Client: The target is a polymerase nucleotidyl transferase domain-containing protein from Vecturithrix granuli, possibly just one domain of it.

Target sequence: MPDTLTILRELKQLLQAHFPGDIQDVVLFGSQAAGSARKDSDYDVLIVLKRDYTWKRKKALRYVCYDIGLKYDIFLDIKIISFNELHYTIQGKNPVFIQALEHGVFA

Starting nanobody: QVQLVESGGRLVQTGGSLRLSCAASGDTFNIYEMGWFRQAPGKEREFVAAIYWSVGITYYADSVAGRFTISRDNAKNTVALQMNSLKPEDTAIYYCAAERRLRYGGYYDYWGQGTQVTVSS

Backbone model:
Amino acid sequence: MPDTLTILRELKQLLQAHFPGDIQDVVLFGSQAAGSARKDSDYDVLIVLKRDYTWKRKKALRYVCYDIGLKYDIFLDIKIISFNELHYTIQGKNPVFIQALEHGVFA
Amino acid sequence: QVQLVESGGRLVQTGGSLRLSCAASGDTFNIYEMGWFRQAPGKEREFVAAIYWSVGITYYADSVAGRFTISRDNAKNTVALQMNSLKPEDTAIYYCAAERRLRYGGYYDYWGQGTQVTVSS
Repeated sequence: MPDTLTILRELKQLLQAHFPGDIQDVVLFGSQAAGSARKDSDYDVLIVLKRDYTWKRKKALRYVCYDIGLKYDIFLDIKIISFNELHYTIQGKNPVFIQALEHGVFA
Repeated sequence: QVQLVESGGRLVQTGGSLRLSCAASGDTFNIYEMGWFRQAPGKEREFVAAIYWSVGITYYADSVAGRFTISRDNAKNTVALQMNSLKPEDTAIYYCAAERRLRYGGYYDYWGQGTQVTVSS
């Protein structure tokens, strides 16, 4: 099994291939990013998109991520936010996004 | 499997308010997200609002943003939809739905039976 950063970079490449020009950041956070994870801990991943998205597009993004989860036999906990939501709406003030962007591992 | 039961739908006047509730039971450990969808007669089912199960991240359709609020009651495994400033075009059957994550990926949406909301002019 490749290391966590290698998996994260593969995920970003796959997302960029499926959603050209829309993937700003792919960020691992939580215990896997901090190196404190136990075996079988979830991989908390934040995906920052350049554009706003519909619920249908959010689902499509998750399905691409699930291919990586299947390939490496890992649990991915995917959180999605657009640039606009992050910077210009109350959603960007949620501590989960702040913590991920300040302390997470970027692909 | 997950079971979802909606409640709270009724007849209300234009401009009125209504609160829907959705109770989740069964294998709820891996729910990513719960949400509300609605379907008027002869129309496709459309998204209304969603909330991540573990944190308070919310999403809304443009047509309801600012009028509807989705919330979660951690103690009761329930999700609520507070609907304010109701309009006749909000008339629909409202469905609760959940997305689960499986170890190798997640994909199942679970759906309740629906609760009728009717907004009279």

What is the site like?

Consultant: It spans helices, strands and loops, mixing aromatic side chains such as target Trp55 and Phe75 with charged ones such as target Lys58, Lys59, Arg62 and Asp42. The structures and binding changes we discuss are all computed, not measured. Numbering runs sequentially along each chain, without an antibody scheme.

Client: We begin with Y32I/Y59F/Y104F. The binder's Tyr32 rests on target Asp77, and Tyr104 on target Leu70. Tyr59 contacts target Tyr53 and Lys58 and hydrogen-bonds to the target's Ile80 backbone. Briefly, what happens to binding?

Consultant: It is predicted to suffer, so the starting design remains the parent, the best so far on which each round builds. No reliable pose emerges. Phenylalanine lacks Tyr59's hydrogen-bonding hydroxyl, which may contribute.

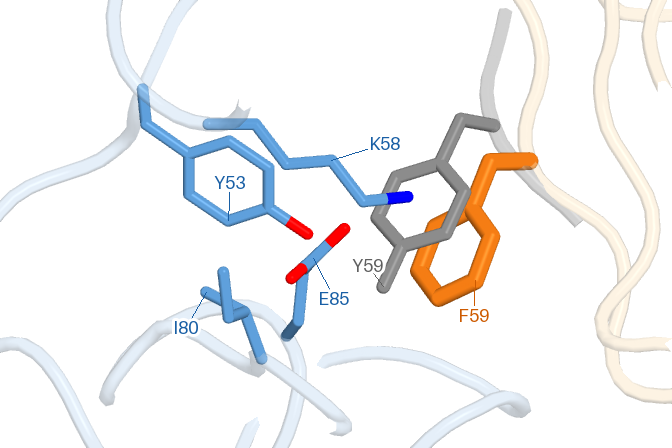
Y59F beside target Tyr53, Lys58 and Ile80, with the old side chain gray, the new one orange and target residues blue. These views use one predicted model apiece and draw its polar contacts as dashes; the text follows the consensus of the predictions, so the two can differ.

Client: Arg103 forms a salt bridge with target Asp73 and lies against target Phe75, while Gly105 grazes target Tyr66. Does R103Y/G105L favour binding or disfavour it?

Consultant: It strongly disfavours predicted binding, leaving the placement uncertain. Losing the charge or crowding a flexible part of CDR3 could be responsible.

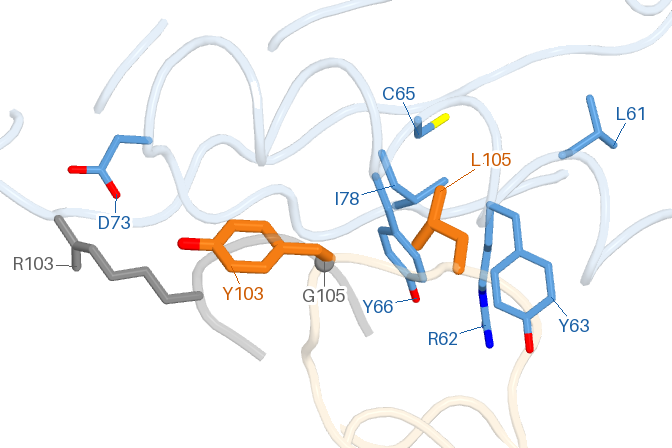
R103Y/G105L overlaid on the parent's pose, near target Arg62, Tyr66 and Asp73.

Client: Phe29 and Asn30 have no lasting target contact, and Leu102 only brushes target Phe75. Would F29S/N30S/L102M outcompete the parent?

Consultant: Plausibly yes, by prediction, and it becomes the parent. The serines make no stable contact, and Met102 still just brushes target Phe75. Tyr59 leaves target Tyr53, but Tyr32 gains packing against target Asp42 and Leu76 and a hydrogen bond to the former, suggesting an indirect benefit.

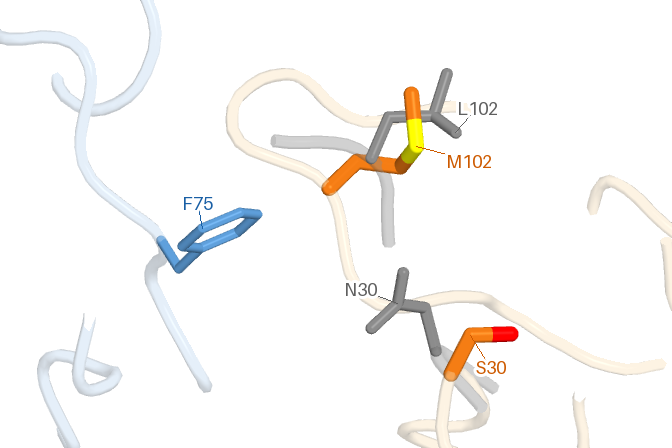
L102M and N30S, shown with target Phe75.

Client: Arg101 pairs with target Asp42, Arg103 now pairs with target Asp40 and Asp73, and both lean on target Phe75. Would R101H/R103L count as affinity-maturing?

Consultant: No, modelled affinity erodes sharply, with no dependable pose. Those target aspartates probably need positive partners, a role histidine and leucine fill poorly.

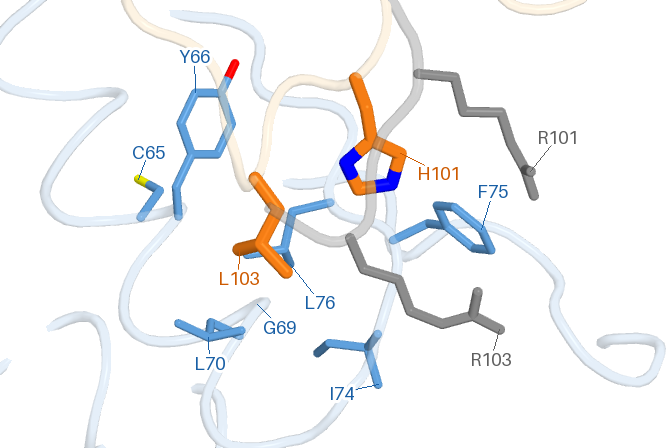
R101H/R103L overlaid on the parent's pose, near target Tyr66, Leu70 and Phe75.

Client: Tyr32 contacts target Asp42, Leu76 and Asp77, and Tyr107 meets target Tyr63. Tyr52 lies against target Lys58 and Lys79 and hydrogen-bonds to the target's Ile80 backbone. In short, Y32M/Y52F/Y107H and binding?

Consultant: Severely impaired, the model predicts. The new contacts are unclear, but losing the hydrogen bonds of Tyr32 and Tyr52 is a possible cause.

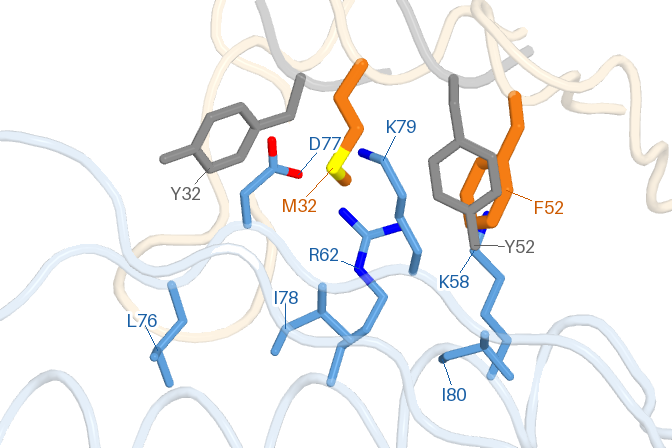
Y32M and Y52F near target Lys58, Asp77 and Ile80.

Client: Y52V/V55H changes that same Tyr52 along with Val55, which sits against target Val96. Is binding favoured?

Consultant: Disfavoured in the prediction, without a trustworthy pose. Valine cannot match tyrosine's reach, and histidine may be too polar for its hydrophobic neighbour.

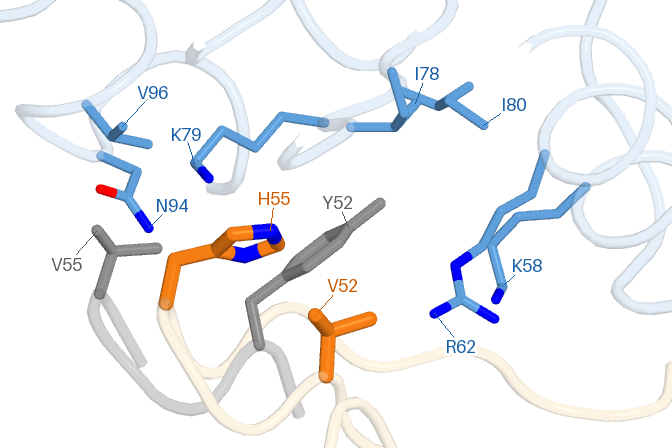
Y52V/V55H near target Lys79, Ile80 and Val96.

Client: Y32K/Y52S replaces the tyrosines bonded to target Asp42 and Ile80. Would it beat the parent?

Consultant: No, it would be expected to lose. Lys32 forms salt bridges with target Asp42 and Asp77, but Ser52 scarcely reaches target Lys79. The new charge pairs apparently fail to repay the lost ring packing and backbone bond.

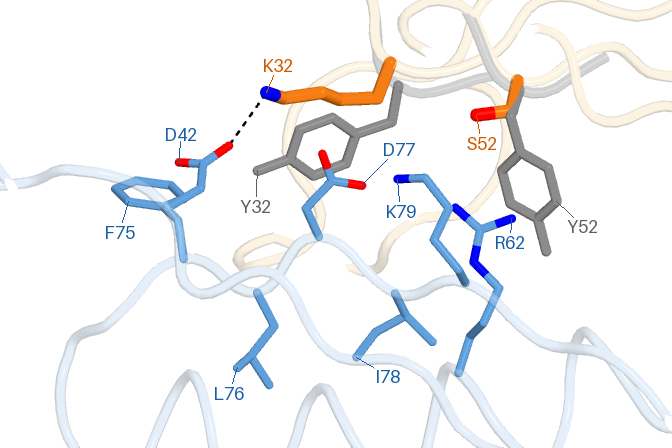
Y32K/Y52S near target Asp42, Asp77 and Lys79.

Client: Ser29 has no regular partner, while Tyr52 still meets target Lys58, Lys79 and Ile80. Does S29F/Y52S mature affinity?

Consultant: No, computed affinity falls, and the pose is unresolved. Serine may leave a gap at position 52, though undoing an inherited substitution at 29 could also matter.

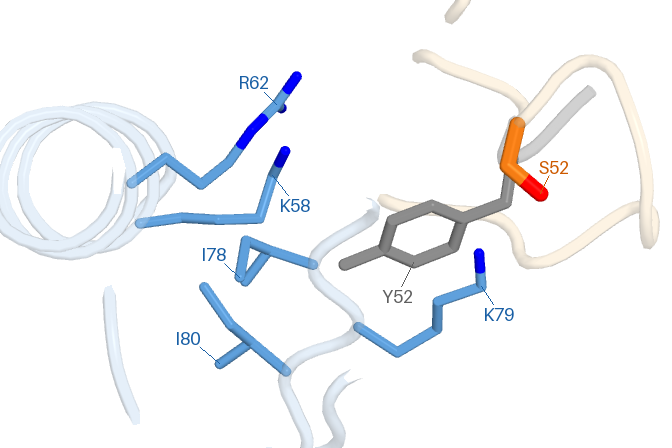
Y52S near target Lys58, Lys79 and Ile80.

Client: Y52E/Y104H/Y107K replaces Tyr52 again, plus the rings touching target Leu70 and Tyr63. What is the effect on binding?

Consultant: A predicted improvement, making this the parent. The pose shifts: Glu52 and His104 hold no steady contact, and Lys107 skims target Tyr63. Tyr32 moves from target Asp42 and Leu76 to target Arg62, Glu33 hydrogen-bonds to target Trp55, and Val55 meets target Phe97. The gain may come from this reseating, since the new side chains' contacts don't explain it.

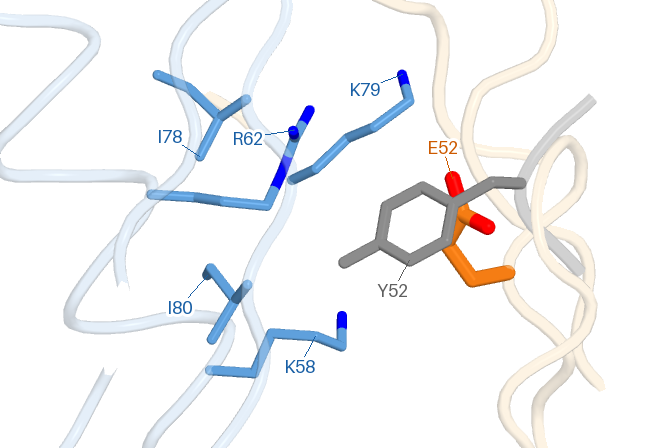
Y52E near target Lys58, Arg62 and Lys79.

Client: Tyr32 now rests on target Arg62, Arg101 pairs with target Asp42, and Arg103 only grazes target Tyr66. Does Y32R/R101W/R103N help or hinder binding?

Consultant: It hinders modelled binding. Trp101 lies against target Asp42 and Phe75, while Arg32 and Asn103 find no stable partner. Losing Tyr32's packing and Arg101's charge may outweigh new salt bridges from Glu33 and Glu52 to target Arg62.

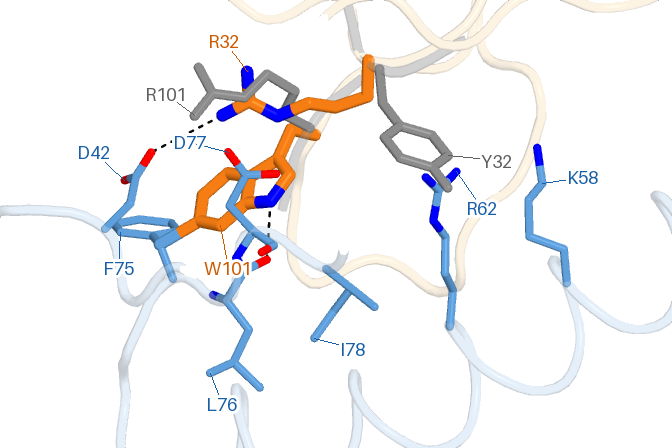
Y32R and R101W near target Asp42, Arg62 and Phe75.

Client: Ser54 hardly reaches target Lys79, and Met102 sits against target Leu76. Would S54A/M102Y win against the parent?

Consultant: It is predicted to, and it is carried forward. Ala54 has no lasting contact, but Tyr102 hydrogen-bonds to target Asp42 and packs against it and target Phe75. Glu52 also gains a salt bridge to target Lys58. Either gain could contribute.

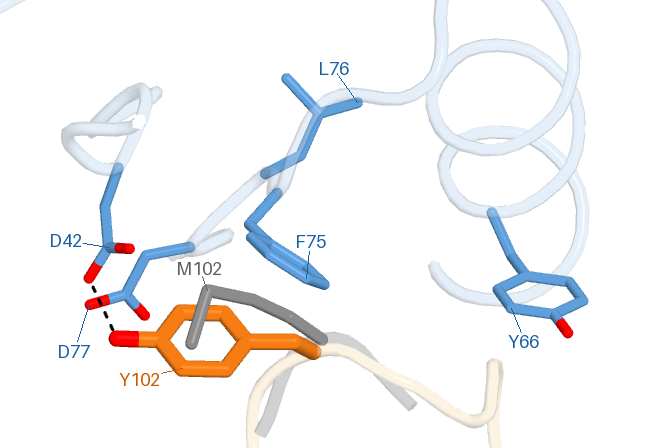
M102Y near target Asp42, Phe75 and Leu76.

Client: Tyr32 leans on target Arg62, and Gly106 lightly touches target Lys59 and Arg62. Is Y32W/G106D affinity-maturing?

Consultant: No, predicted affinity drops steeply. Trp32 contacts target Arg62 and Ile78, and Asp106 brushes target Tyr66. However, Glu33 and Glu52 lose their salt bridges to target Lys59 and Lys58 respectively, and Tyr102 loses its hydrogen bond. The added bulk or charge seems to disturb neighbouring pairings.

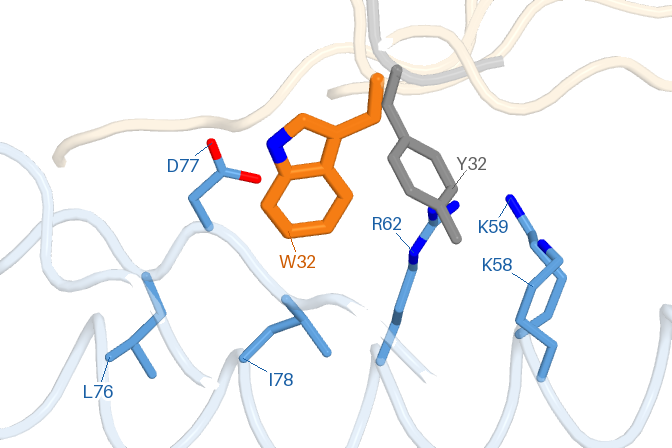
Y32W near target Lys58, Arg62 and Ile78.

Client: Tyr102 engages target Asp42 and Phe75, while His104 skims target Tyr66. Briefly, Y102F/H104F and binding?

Consultant: Improved in the model, so this becomes the parent. Phe102 nestles against target Arg62, Tyr66 and Leu76, while Phe104 has no consistent contact. Without its hydroxyl, the ring at 102 may find a better nonpolar seat, though neither substitution is tested alone.

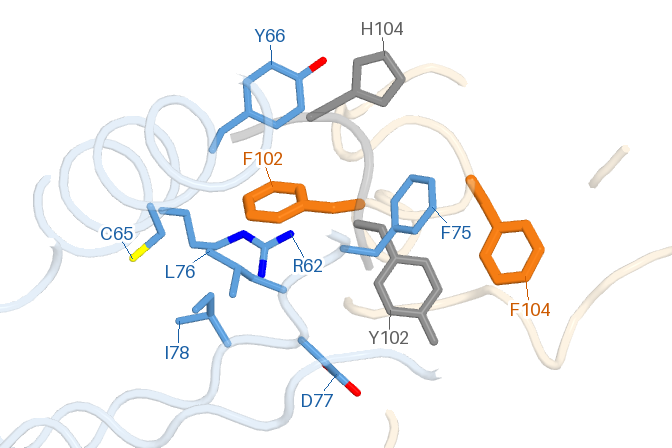
Y102F/H104F near target Arg62, Tyr66 and Leu76.

Client: Glu52 pairs with target Lys58, Arg101 now just grazes target Asp42 and Asp77, and Tyr108 rests on target Trp55. Does E52Y/R101N/Y108I favour binding?

Consultant: It heavily disfavours computed binding, and no convincing pose appears. Removing both a salt bridge and an aromatic partner for target Trp55 may explain it.

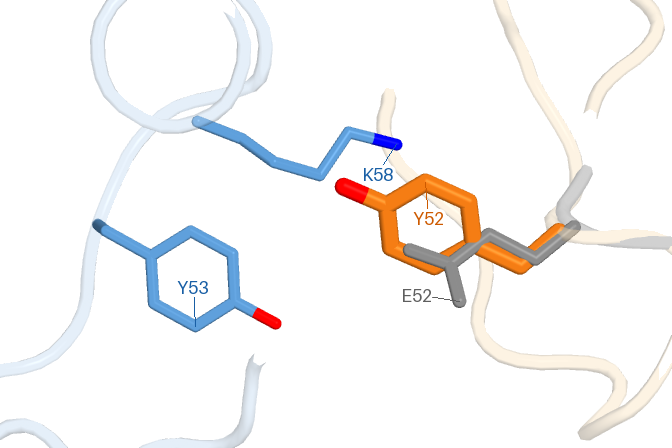
E52Y overlaid on the parent's pose, near target Tyr53 and Lys58.

Client: Glu33 bonds with target Trp55, Lys58 and Lys59. Tyr59 hydrogen-bonds to target Tyr53 and touches target Trp55 and Lys58, and Arg103 engages target Asp40, Asp42 and Phe75. Would E33P/Y59F/R103L outcompete the parent?

Consultant: No, it is expected to lose by a wide margin. Its placement is uncertain, but all three substitutions remove polar groups the parent uses, and proline may also distort the backbone.

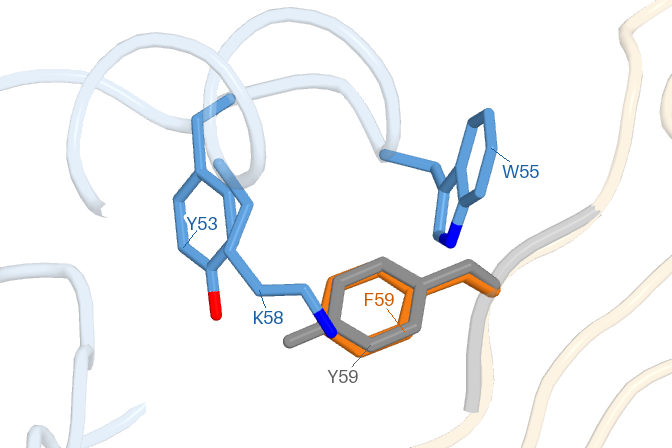
Y59F overlaid on the parent's pose, near target Tyr53, Trp55 and Lys58.

Client: Ala54 lacks a steady partner, Phe102 meets target Arg62, Tyr66 and Leu76, and Tyr108 meets target Trp55. Would A54S/F102G/Y108T mature affinity?

Consultant: No, predicted affinity erodes greatly. In a shifted pose, Ser54 hydrogen-bonds to target Lys79 and Thr108 to target Tyr63, while Gly102 scarcely touches target Tyr66. Those bonds probably cannot replace two rings and the salt bridges that Glu33 and Glu52 lose.

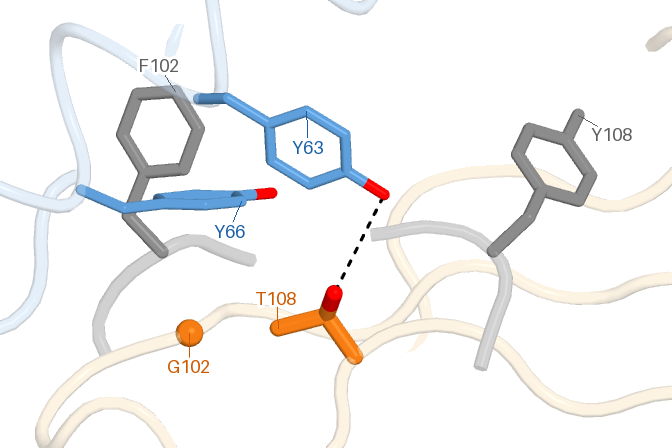
F102G and Y108T near target Tyr63 and Tyr66, with the parent overlaid on the variant's pose.

Client: Which design comes out best overall?

Consultant: The one from the Y102F/H104F round, carrying F29S/N30S/Y52E/S54A/L102F/Y104F/Y107K relative to the start. It is predicted to bind far better than the starting nanobody, with a confidently modelled interface.

Its sequence: QVQLVESGGRLVQTGGSLRLSCAASGDTSSIYEMGWFRQAPGKEREFVAAIEWAVGITYYADSVAGRFTISRDNAKNTVALQMNSLKPEDTAIYYCAAERRFRFGGKYDYWGQGTQVTVSS

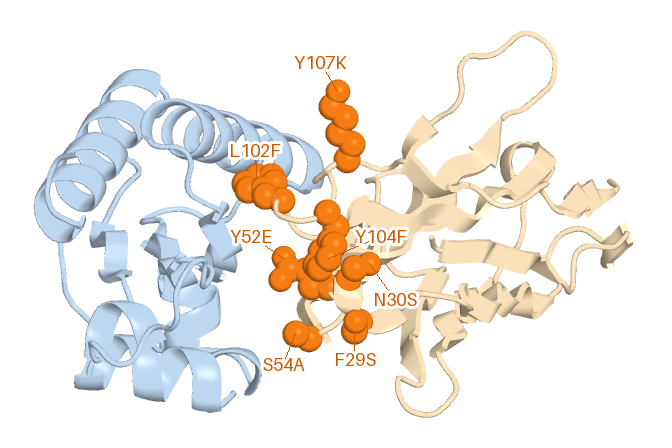
The whole final complex, with the target pale blue, the binder pale orange and side chains differing from the start as orange spheres.

Client: So what does this target want from a binder?

Consultant: The predictions favour acidic side chains facing its basic helical patch: Glu33, Glu52 and Glu99 share target Lys58, Lys59 and Arg62. They also favour aromatic rings around target Trp55, supplied by Tyr59, Tyr108 and framework Phe37 and Phe47.

Alongside these, Tyr32 and Phe102 lay rings against target Arg62, Val55 offers a hydrophobic surface to target Phe97, and Arg103 brings positive charge to target Asp42.

The predictions discourage removing those charges, stripping the rings at 102 and 108, or dropping Tyr59's hydroxyl. Every variant replacing Tyr32, Arg101 or Arg103 also fares worse, even when new salt bridges appear. Because the substitutions come in groups, each position's share remains an inference.